Nanobody design against a putative quinol monooxygenase from Burkholderia vietnamiensis

Target sequence: MSKQYVVATITADPRHVAAVEDALLSAVPAVRNEDGCEQYELHRHRDASHRFTMIERWRDEHALRAWRSAGIPDASACARR

Starting nanobody, numbered sequentially along the chain: QVQLVESGGGLVQAGGSLRLSCAASGRTFGIIEMGWFRQAPGKERESVAAIRSSGGSTHYADSVKGRFTISRDNSKNTVYLQMNSLKPEDTAVYYCAAHAIKFSDGYSLRDYWGQGTQVTVSS

Computed backbone of the complex, before any changes:
């Protein structure tokens, strides 16, 4: 089983940049406690202040898939209930 | 992601008061703003009050200013709507809503809704 590396780019609506940054920062400690999370780092782009990058490493594919599917289902998942 | 559960609705006489509660559970991190909407029969859902998670700034519909107060319990991810001087026109299903980051969907901003709580104001 191989480690899963993720680089996610988040582009915030300019009207919400500070609120989005605060929300992402508040999530970091919680996500780092998720099963299989090995790295979760928030980076702000120097030349595009409304853009962020999340650098992630997960123990294996199962851990990443569980993280992405955890919590509340999206609208299509709700329809199947 | 985040789940919202409202409570505190009921039947009250005109001029009375109710306090609604909305508890956020599940993945409660990533919330930008929480608030209350209401929908009366045959009408569109309308914004009532909102509070930012960061900084705590608030917004109110003109029809409720001075009568309704939104507040938040910082330790519990719970938002309250204190409704005073209730009128029959306030009769509606009240919905808690959150504007939050959906981590499983590429970090997009999404609206999350509770199931609603009925408020009925009799004259």
């Amino acid at each position: 089983m191989s480690k899963q590396y993720v680089v996610a780019t988040i582009t915030a609506d300019p009207r919400h940049v500070a609120a989005v940054e605060d929300a992402l920062l508040s999530a970091v400690p919680a996500v780092r406690n998720e099963d299989g999370c090995e790295q979760y780092e928030l980076h702000r782009h120097r030349d595009a202040s409304h853009r962020f990058t999340m650098i992630e490493r997960w123990r294996d594919e199962h851990a990443l898939r569980a993280w992405r599917s955890a919590g509340i289902p999206d609208a299509s998942a709700c329809a199947r209930r | 992601q985040v789940q919202l559960v409202e409570s505190g609705g009921g039947l009250v006489q005109a001029g009375g008061s109710l306090r609604l509660s909305c508890a956020a559970s599940g993945r409660t991190f990533g919330i930008i703003e929480m608030g209350w909407f209401r929908q009366a029969p045959g009408k569109e859902r309308e914004s009532v009050a909102a509070i930012r998670s960061s900084g705590g700034s608030t917004h109110y519909a003109d029809s409720v200013k001075g009568r309704f107060t939104i507040s938040r319990d910082n330790s519990k991810n719970t938002v309250y709507l204190q409704m005073n001087s209730l009128k029959p026109e306030d009769t509606a299903v009240y919905y808690c809503a959150a504007h939050a980051i959906k981590f499983s969907d590429g970090y997009s901003l999404r609206d999350y809704w509770g199931q609603g709580t009925q408020v009925t104001v009799s004259s």

All structures here are predicted, and every binding outcome is computed from their interfaces rather than measured.

Round 1. F103->Q and L109->H, both in the binder's CDR3, make a poorer predicted binder than the start. Q103 still lies against target A27 and W67, but H109 loses the leucine's contact with target V20. Putting polar side chains against these nonpolar surfaces probably costs hydrophobic packing. The starting design remains the incumbent.

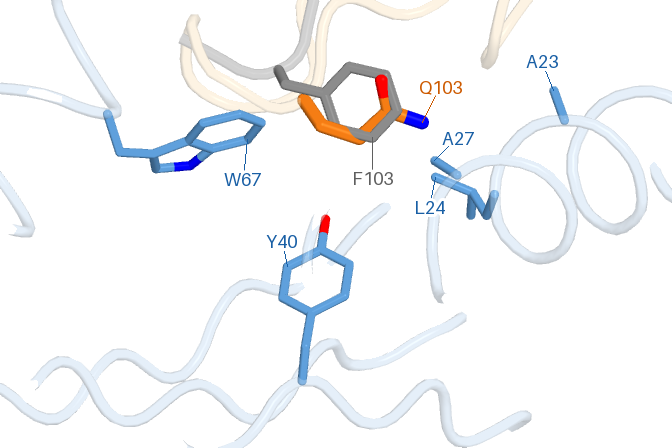
F103->Q near target A23, L24, A27, Y40 and W67, with the old side chain gray, the new one orange and target residues blue. Dashes in these pictures mark polar contacts in a single prediction; a bond that most other predictions lack is treated as absent in the text.

Round 2. With S54->T in CDR2 and S104->T and G106->D in CDR3, the design is more likely to bind, by the model. T54 keeps the hydrogen bond to target D22, T104 only grazes target R68 where serine rested against it, and position 106 has no stable contact before or after. The contacts do not explain the gain. All three mutations carry forward.

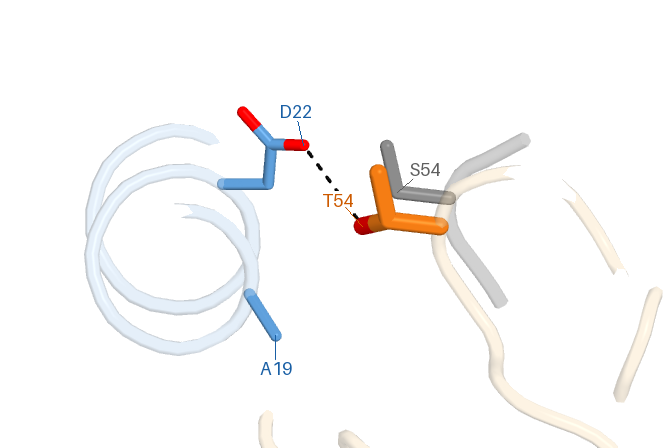
S54->T beside target A19 and D22.

Round 3. D106->A with Y107->E is far inferior by the score. The binder's Y107, in CDR3, packs against target A8, I10, L24 and M54 and hydrogen-bonds to Y40 and E56, a site built mostly from strands. Glutamate keeps only I10 and brings its negative charge close to E56. Since position 106 stays out of contact, lost packing and repulsion at 107 are the likely causes. The incumbent stands.

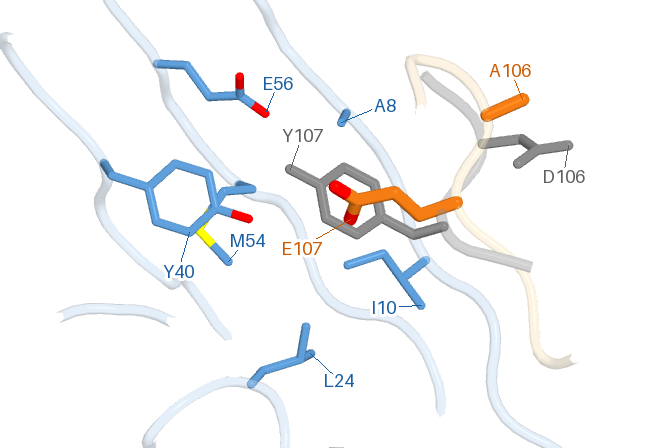
Y107->E and D106->A, with target A8, I10, L24, Y40, M54 and E56.

Round 4. T28->G in CDR1 and L109->Y yield a better predicted binder. Y109 keeps the contact with target V20 and adds a hydrogen bond to the backbone of T11, while G28 just brushes target W67. The pose shifts: binder R27 leaves W67 for a salt bridge with target E34, binder K76 pairs with D22, and binder F103 reaches L24. Tyrosine's mix of ring and hydroxyl plausibly helps, though neither mutation is isolated. This becomes the incumbent.

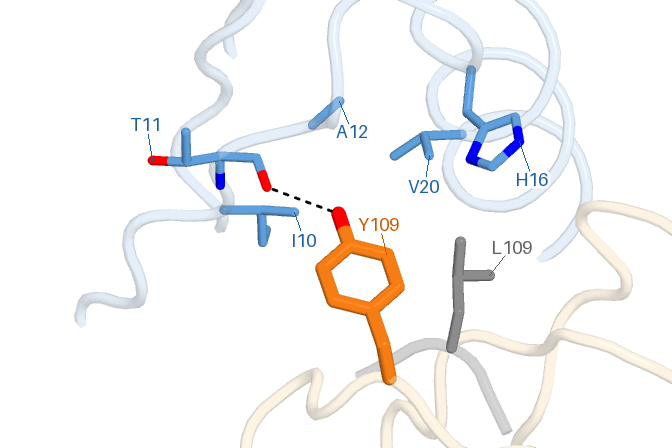
L109->Y among target I10, T11, A12, H16 and V20.

Round 5. S53->F in CDR2 and Y107->Q leave the design much less likely to bind, by the model. In a shifted pose, F53 gives up serine's faint contact with target A19. Q107 touches target I10 and T11 and hydrogen-bonds to the T11 backbone, but loses A8, L24, M54 and both of tyrosine's hydrogen bonds. A neutral polar side chain apparently cannot stand in for the ring. Neither mutation is kept.

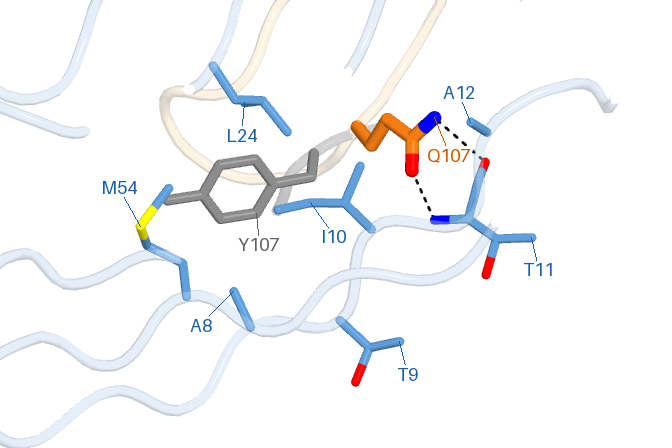
Y107->Q with target A8, T9, I10, T11, A12, L24 and M54.

Round 6. The pair S53->W and K102->L, the latter in CDR3, is superior by the score. Neither new side chain holds a contact with the target. The binder also loses its hydrogen bond from R52 to the target R15 backbone and its salt bridge from K76 to D22, so the contacts leave the improvement unexplained. Both mutations enter the incumbent.

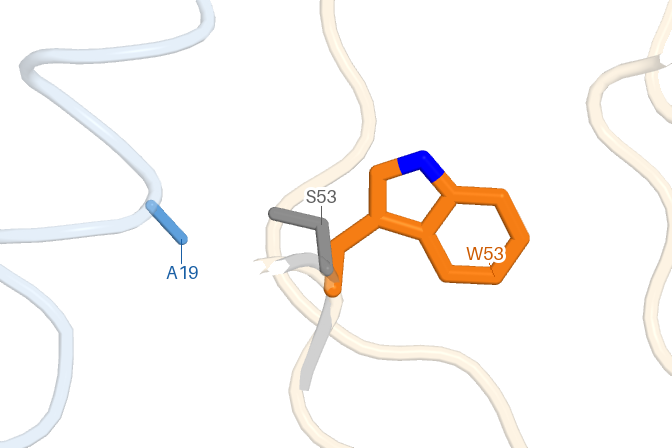
S53->W shown with target A19.

Round 7. R27->K and I32->L in CDR1, together with Y107->R, give a much poorer predicted binder. K27 preserves the salt bridge to target E34, and L32 covers target H16, A19 and V20 as isoleucine does. R107, however, retains only I10 and forms no salt bridge with target E56. The loss probably lies there, with a flexible, charged side chain in a largely hydrophobic site. The incumbent is unchanged.

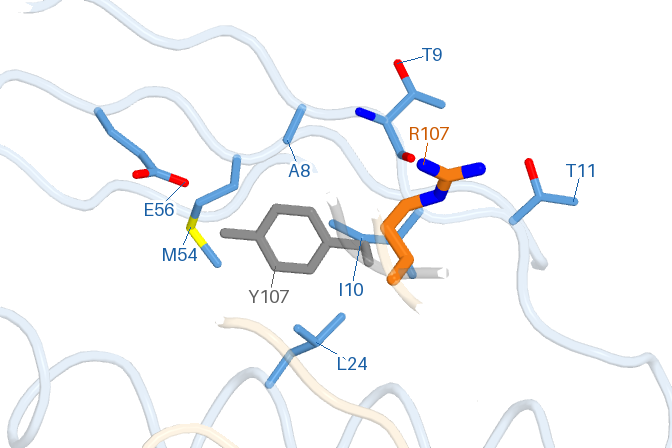
Y107->R with target A8, T9, I10, T11, L24, M54 and E56.

Round 8. After R27->K, T54->I and Y107->S, the design is far less likely to bind, by the model. No reliable pose emerges, so new contacts cannot be read. Isoleucine lacks the hydroxyl that bonds to target D22, and serine is presumably too short to span tyrosine's site. All three are dropped.

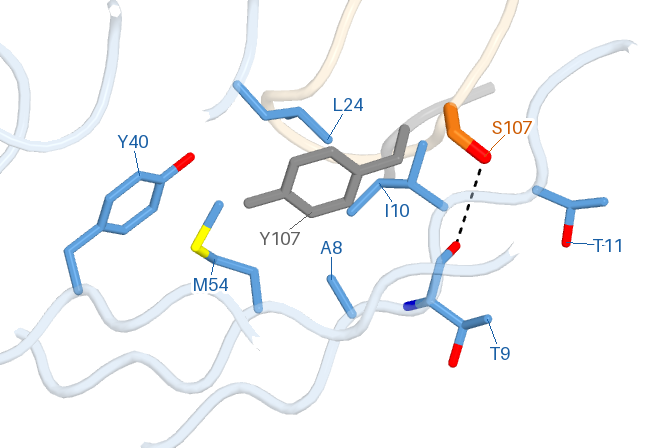
Y107->S with target A8, T9, I10, T11, L24, Y40 and M54.

Round 9. Three CDR3 mutations, I101->V, F103->I and Y107->W, prove far inferior by the score. The pose moves, V101 only skims target A23, and I103 trades target A23 and L24 for W67 while keeping A27. W107 packs against target I10, L24 and M54 but makes neither hydrogen bond to Y40 or E56. Binder Y109 also loses its bond to T11. The missing hydroxyl at 107 is one plausible cause among several. The incumbent stays.

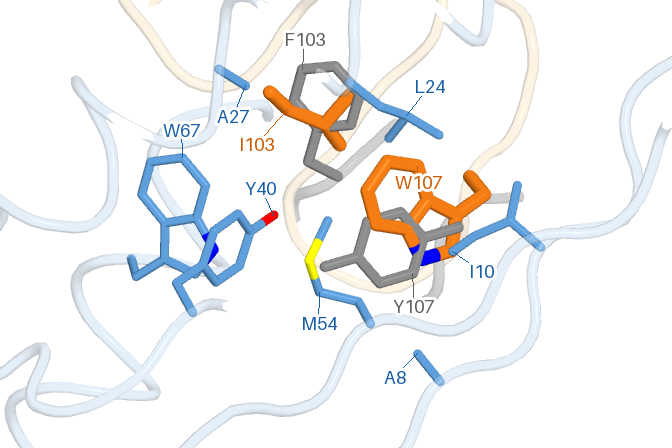
Y107->W and F103->I, with target A8, I10, L24, A27, Y40, M54 and W67.

Round 10. A poorer predicted binder results from F29->Y in CDR1 with D105->E and Y109->P in CDR3. Positions 29 and 105 have no lasting target contact in either design. P109 loses both target V20 and the T11 backbone bond, and the pose shifts. That lost contact probably matters, and proline may also constrain the loop. None is retained.

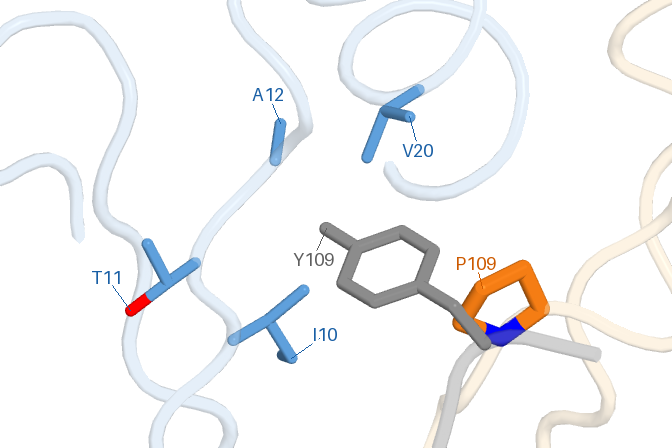
Y109->P near target I10, T11, A12 and V20.

Round 11. Y107->W with Y109->E is much less likely to bind, by the model. W107 reproduces tyrosine's packing against target A8, I10, L24 and M54, yet again lacks the bonds to Y40 and E56, suggesting that packing alone is insufficient. E109 hydrogen-bonds to target H16 and the D13 backbone, but abandons V20 and sits near D13's like charge. Either mutation could be costly, and the incumbent holds.

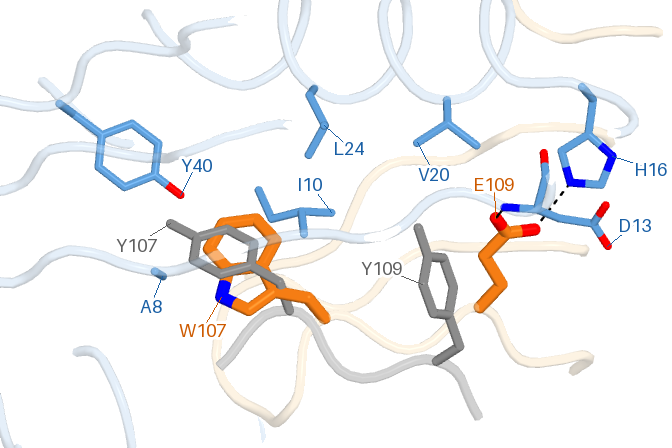
Y107->W and Y109->E, with target A8, I10, D13, H16, V20, L24 and Y40.

Round 12. F103->Y, T104->S and Y109->F come out about level with the incumbent by the score. Y103 keeps target A27 and exchanges A23 and L24 for V31 and W67. S104 keeps target W67, loses R68 and bonds to the G71 backbone. F109 loses the T11 bond but packs against target I10 and V20. The hydroxyl at 109 thus looks dispensable, unless the other mutations compensate. The incumbent is not replaced.

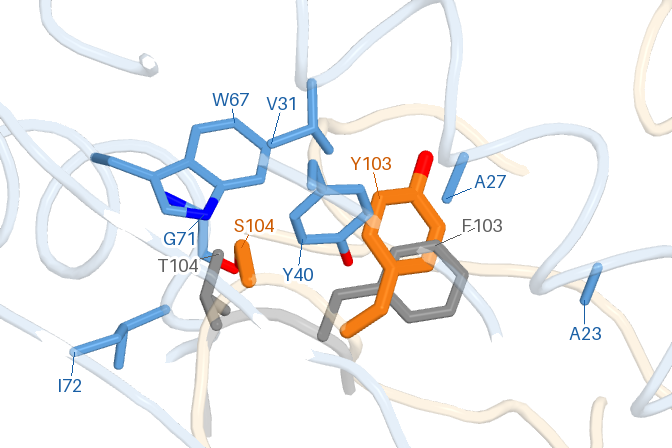
F103->Y and T104->S, with target A23, A27, V31, Y40, W67, G71 and I72.

Round 13. R27->I and E33->N in CDR1, plus T54->Y, make a far poorer predicted binder. I27 cannot form the salt bridge to target E34, and N33 loses a marginal contact with target H16. Y54 lies further along the target helix, on D22, A23 and S26, without threonine's hydrogen bond. The pose shifts and binder I32 leaves H16 and V20, perhaps because of tyrosine's bulk. The mutations are discarded.

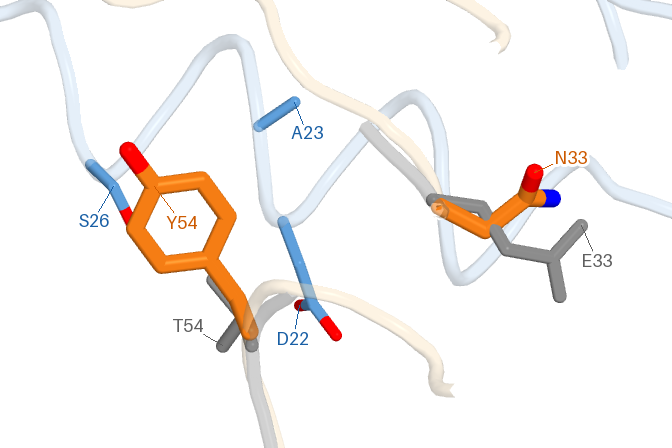
T54->Y and E33->N near target D22, A23 and S26, with the old binder laid onto the new pose.

Round 14. By the score, T104->V with Y107->V is far inferior. V104 keeps target W67 and R68 and adds G71, and binder D105 gains a salt bridge to R68. V107 reaches only target I10, and binder Y109 loses its T11 bond. Valine is hydrophobic, but seems too small for the site and has no way to bond to Y40 or E56. The incumbent remains.

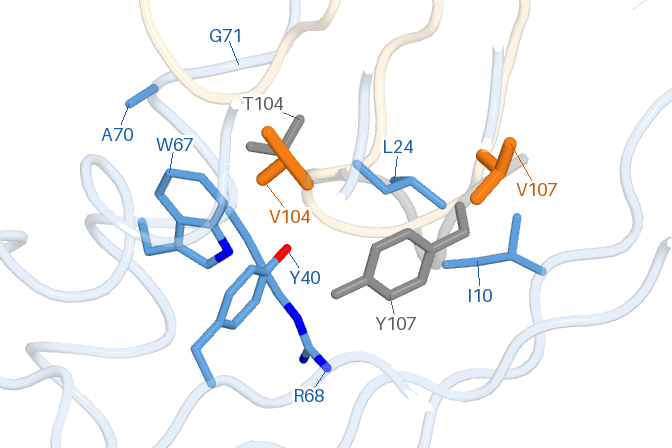
Y107->V and T104->V, with target I10, L24, Y40, W67, R68, A70 and G71.

Round 15. R27->D and F103->D render the design much less likely to bind, by the model. The prediction settles on no trustworthy pose. In the incumbent's geometry, D27 would replace attraction to target E34 with repulsion, and D103 would press a charge against nonpolar target A23, L24 and A27. Either could account for the result, and neither is kept.

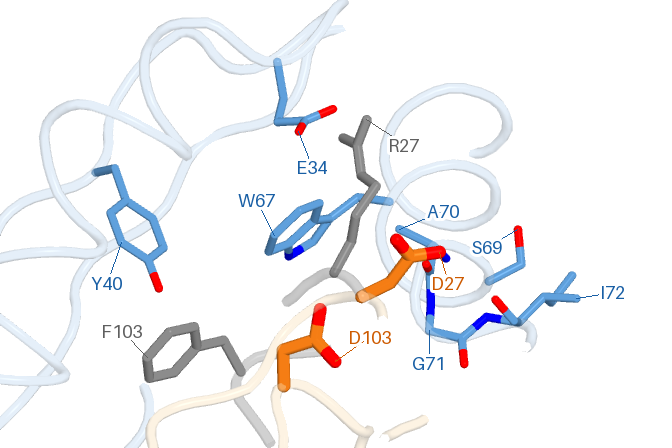
F103->D and R27->D laid onto the earlier design's pose, with target E34, Y40, W67, S69, A70, G71 and I72.

Round 16. T104->F, Y107->W and Y109->I produce a much poorer predicted binder. The pose is too uncertain to assign contacts. The mutations remove the hydroxyls that bond to target Y40, E56 and T11, and phenylalanine may crowd target W67 and R68. The incumbent carries on.

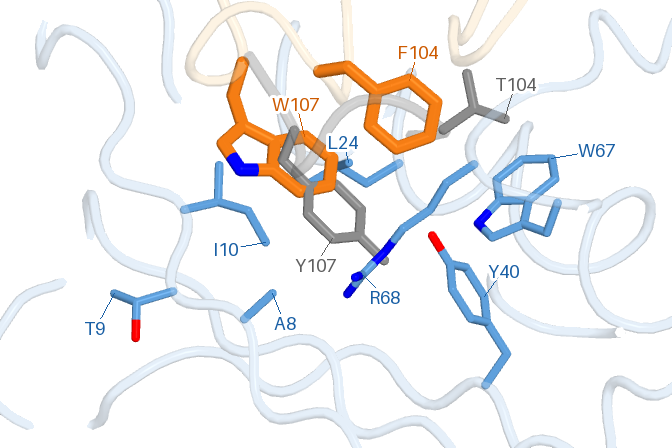
Y107->W and T104->F, with target A8, T9, I10, L24, Y40, W67 and R68.

Round 17. R27->L with T54->I is inferior by the score. L27 touches target A70 instead of pairing with E34. I54 covers target A18, A19 and D22 as threonine does, but without the hydrogen bond. Packing apparently fails to make up for these lost polar interactions, though their separate costs are unknown. Both mutations are dropped.

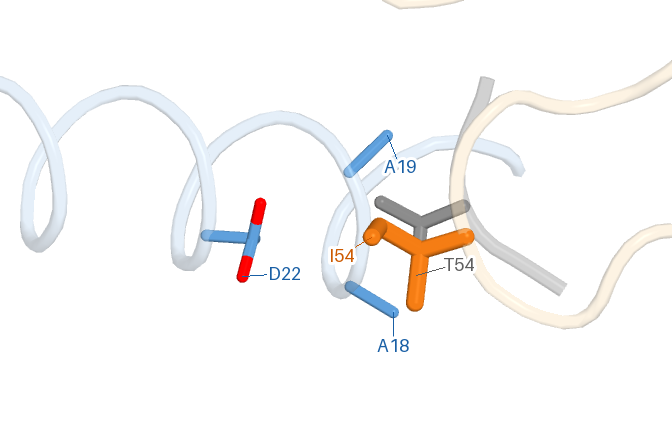
T54->I against target A18, A19 and D22.

The best design is the incumbent from round 6, carrying T28->G, S53->W, S54->T, K102->L, S104->T, G106->D and L109->Y. It is a far better predicted binder than the start, with a confidently modelled interface.

Final sequence: QVQLVESGGGLVQAGGSLRLSCAASGRGFGIIEMGWFRQAPGKERESVAAIRWTGGSTHYADSVKGRFTISRDNSKNTVYLQMNSLKPEDTAVYYCAAHAILFTDDYSYRDYWGQGTQVTVSS

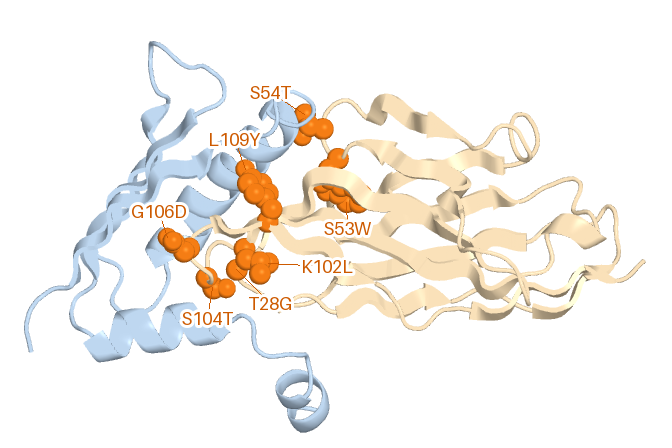
The whole final complex, with the target pale blue, the binder pale orange and side chains that differ from the start as orange spheres.

Above all, the predictions favor tyrosine at binder position 107, with its ring against target A8, I10, L24 and M54 and its hydroxyl bonded to Y40 and E56. Every design replacing it, even with tryptophan, is a far poorer predicted binder, although each also carries other mutations.

Around it, the predictions favor aromatics at binder 103, against the target helix at A27, and at 109, against V20. Phenylalanine or tyrosine appears to serve at both. Binder I32 supplies aliphatic packing on target H16, A19 and V20. A small hydroxyl side chain suits 54, where it bonds to target D22, and a small residue suits 104, beside target W67 and R68. A positive charge at 27 pairs with target E34.

The modelled results argue against acids facing target E56, E34 or D13, against strongly polar residues at 103 or 109, against proline at 109, and against trading the polar bonds at 27, 54 and 107 for packing alone.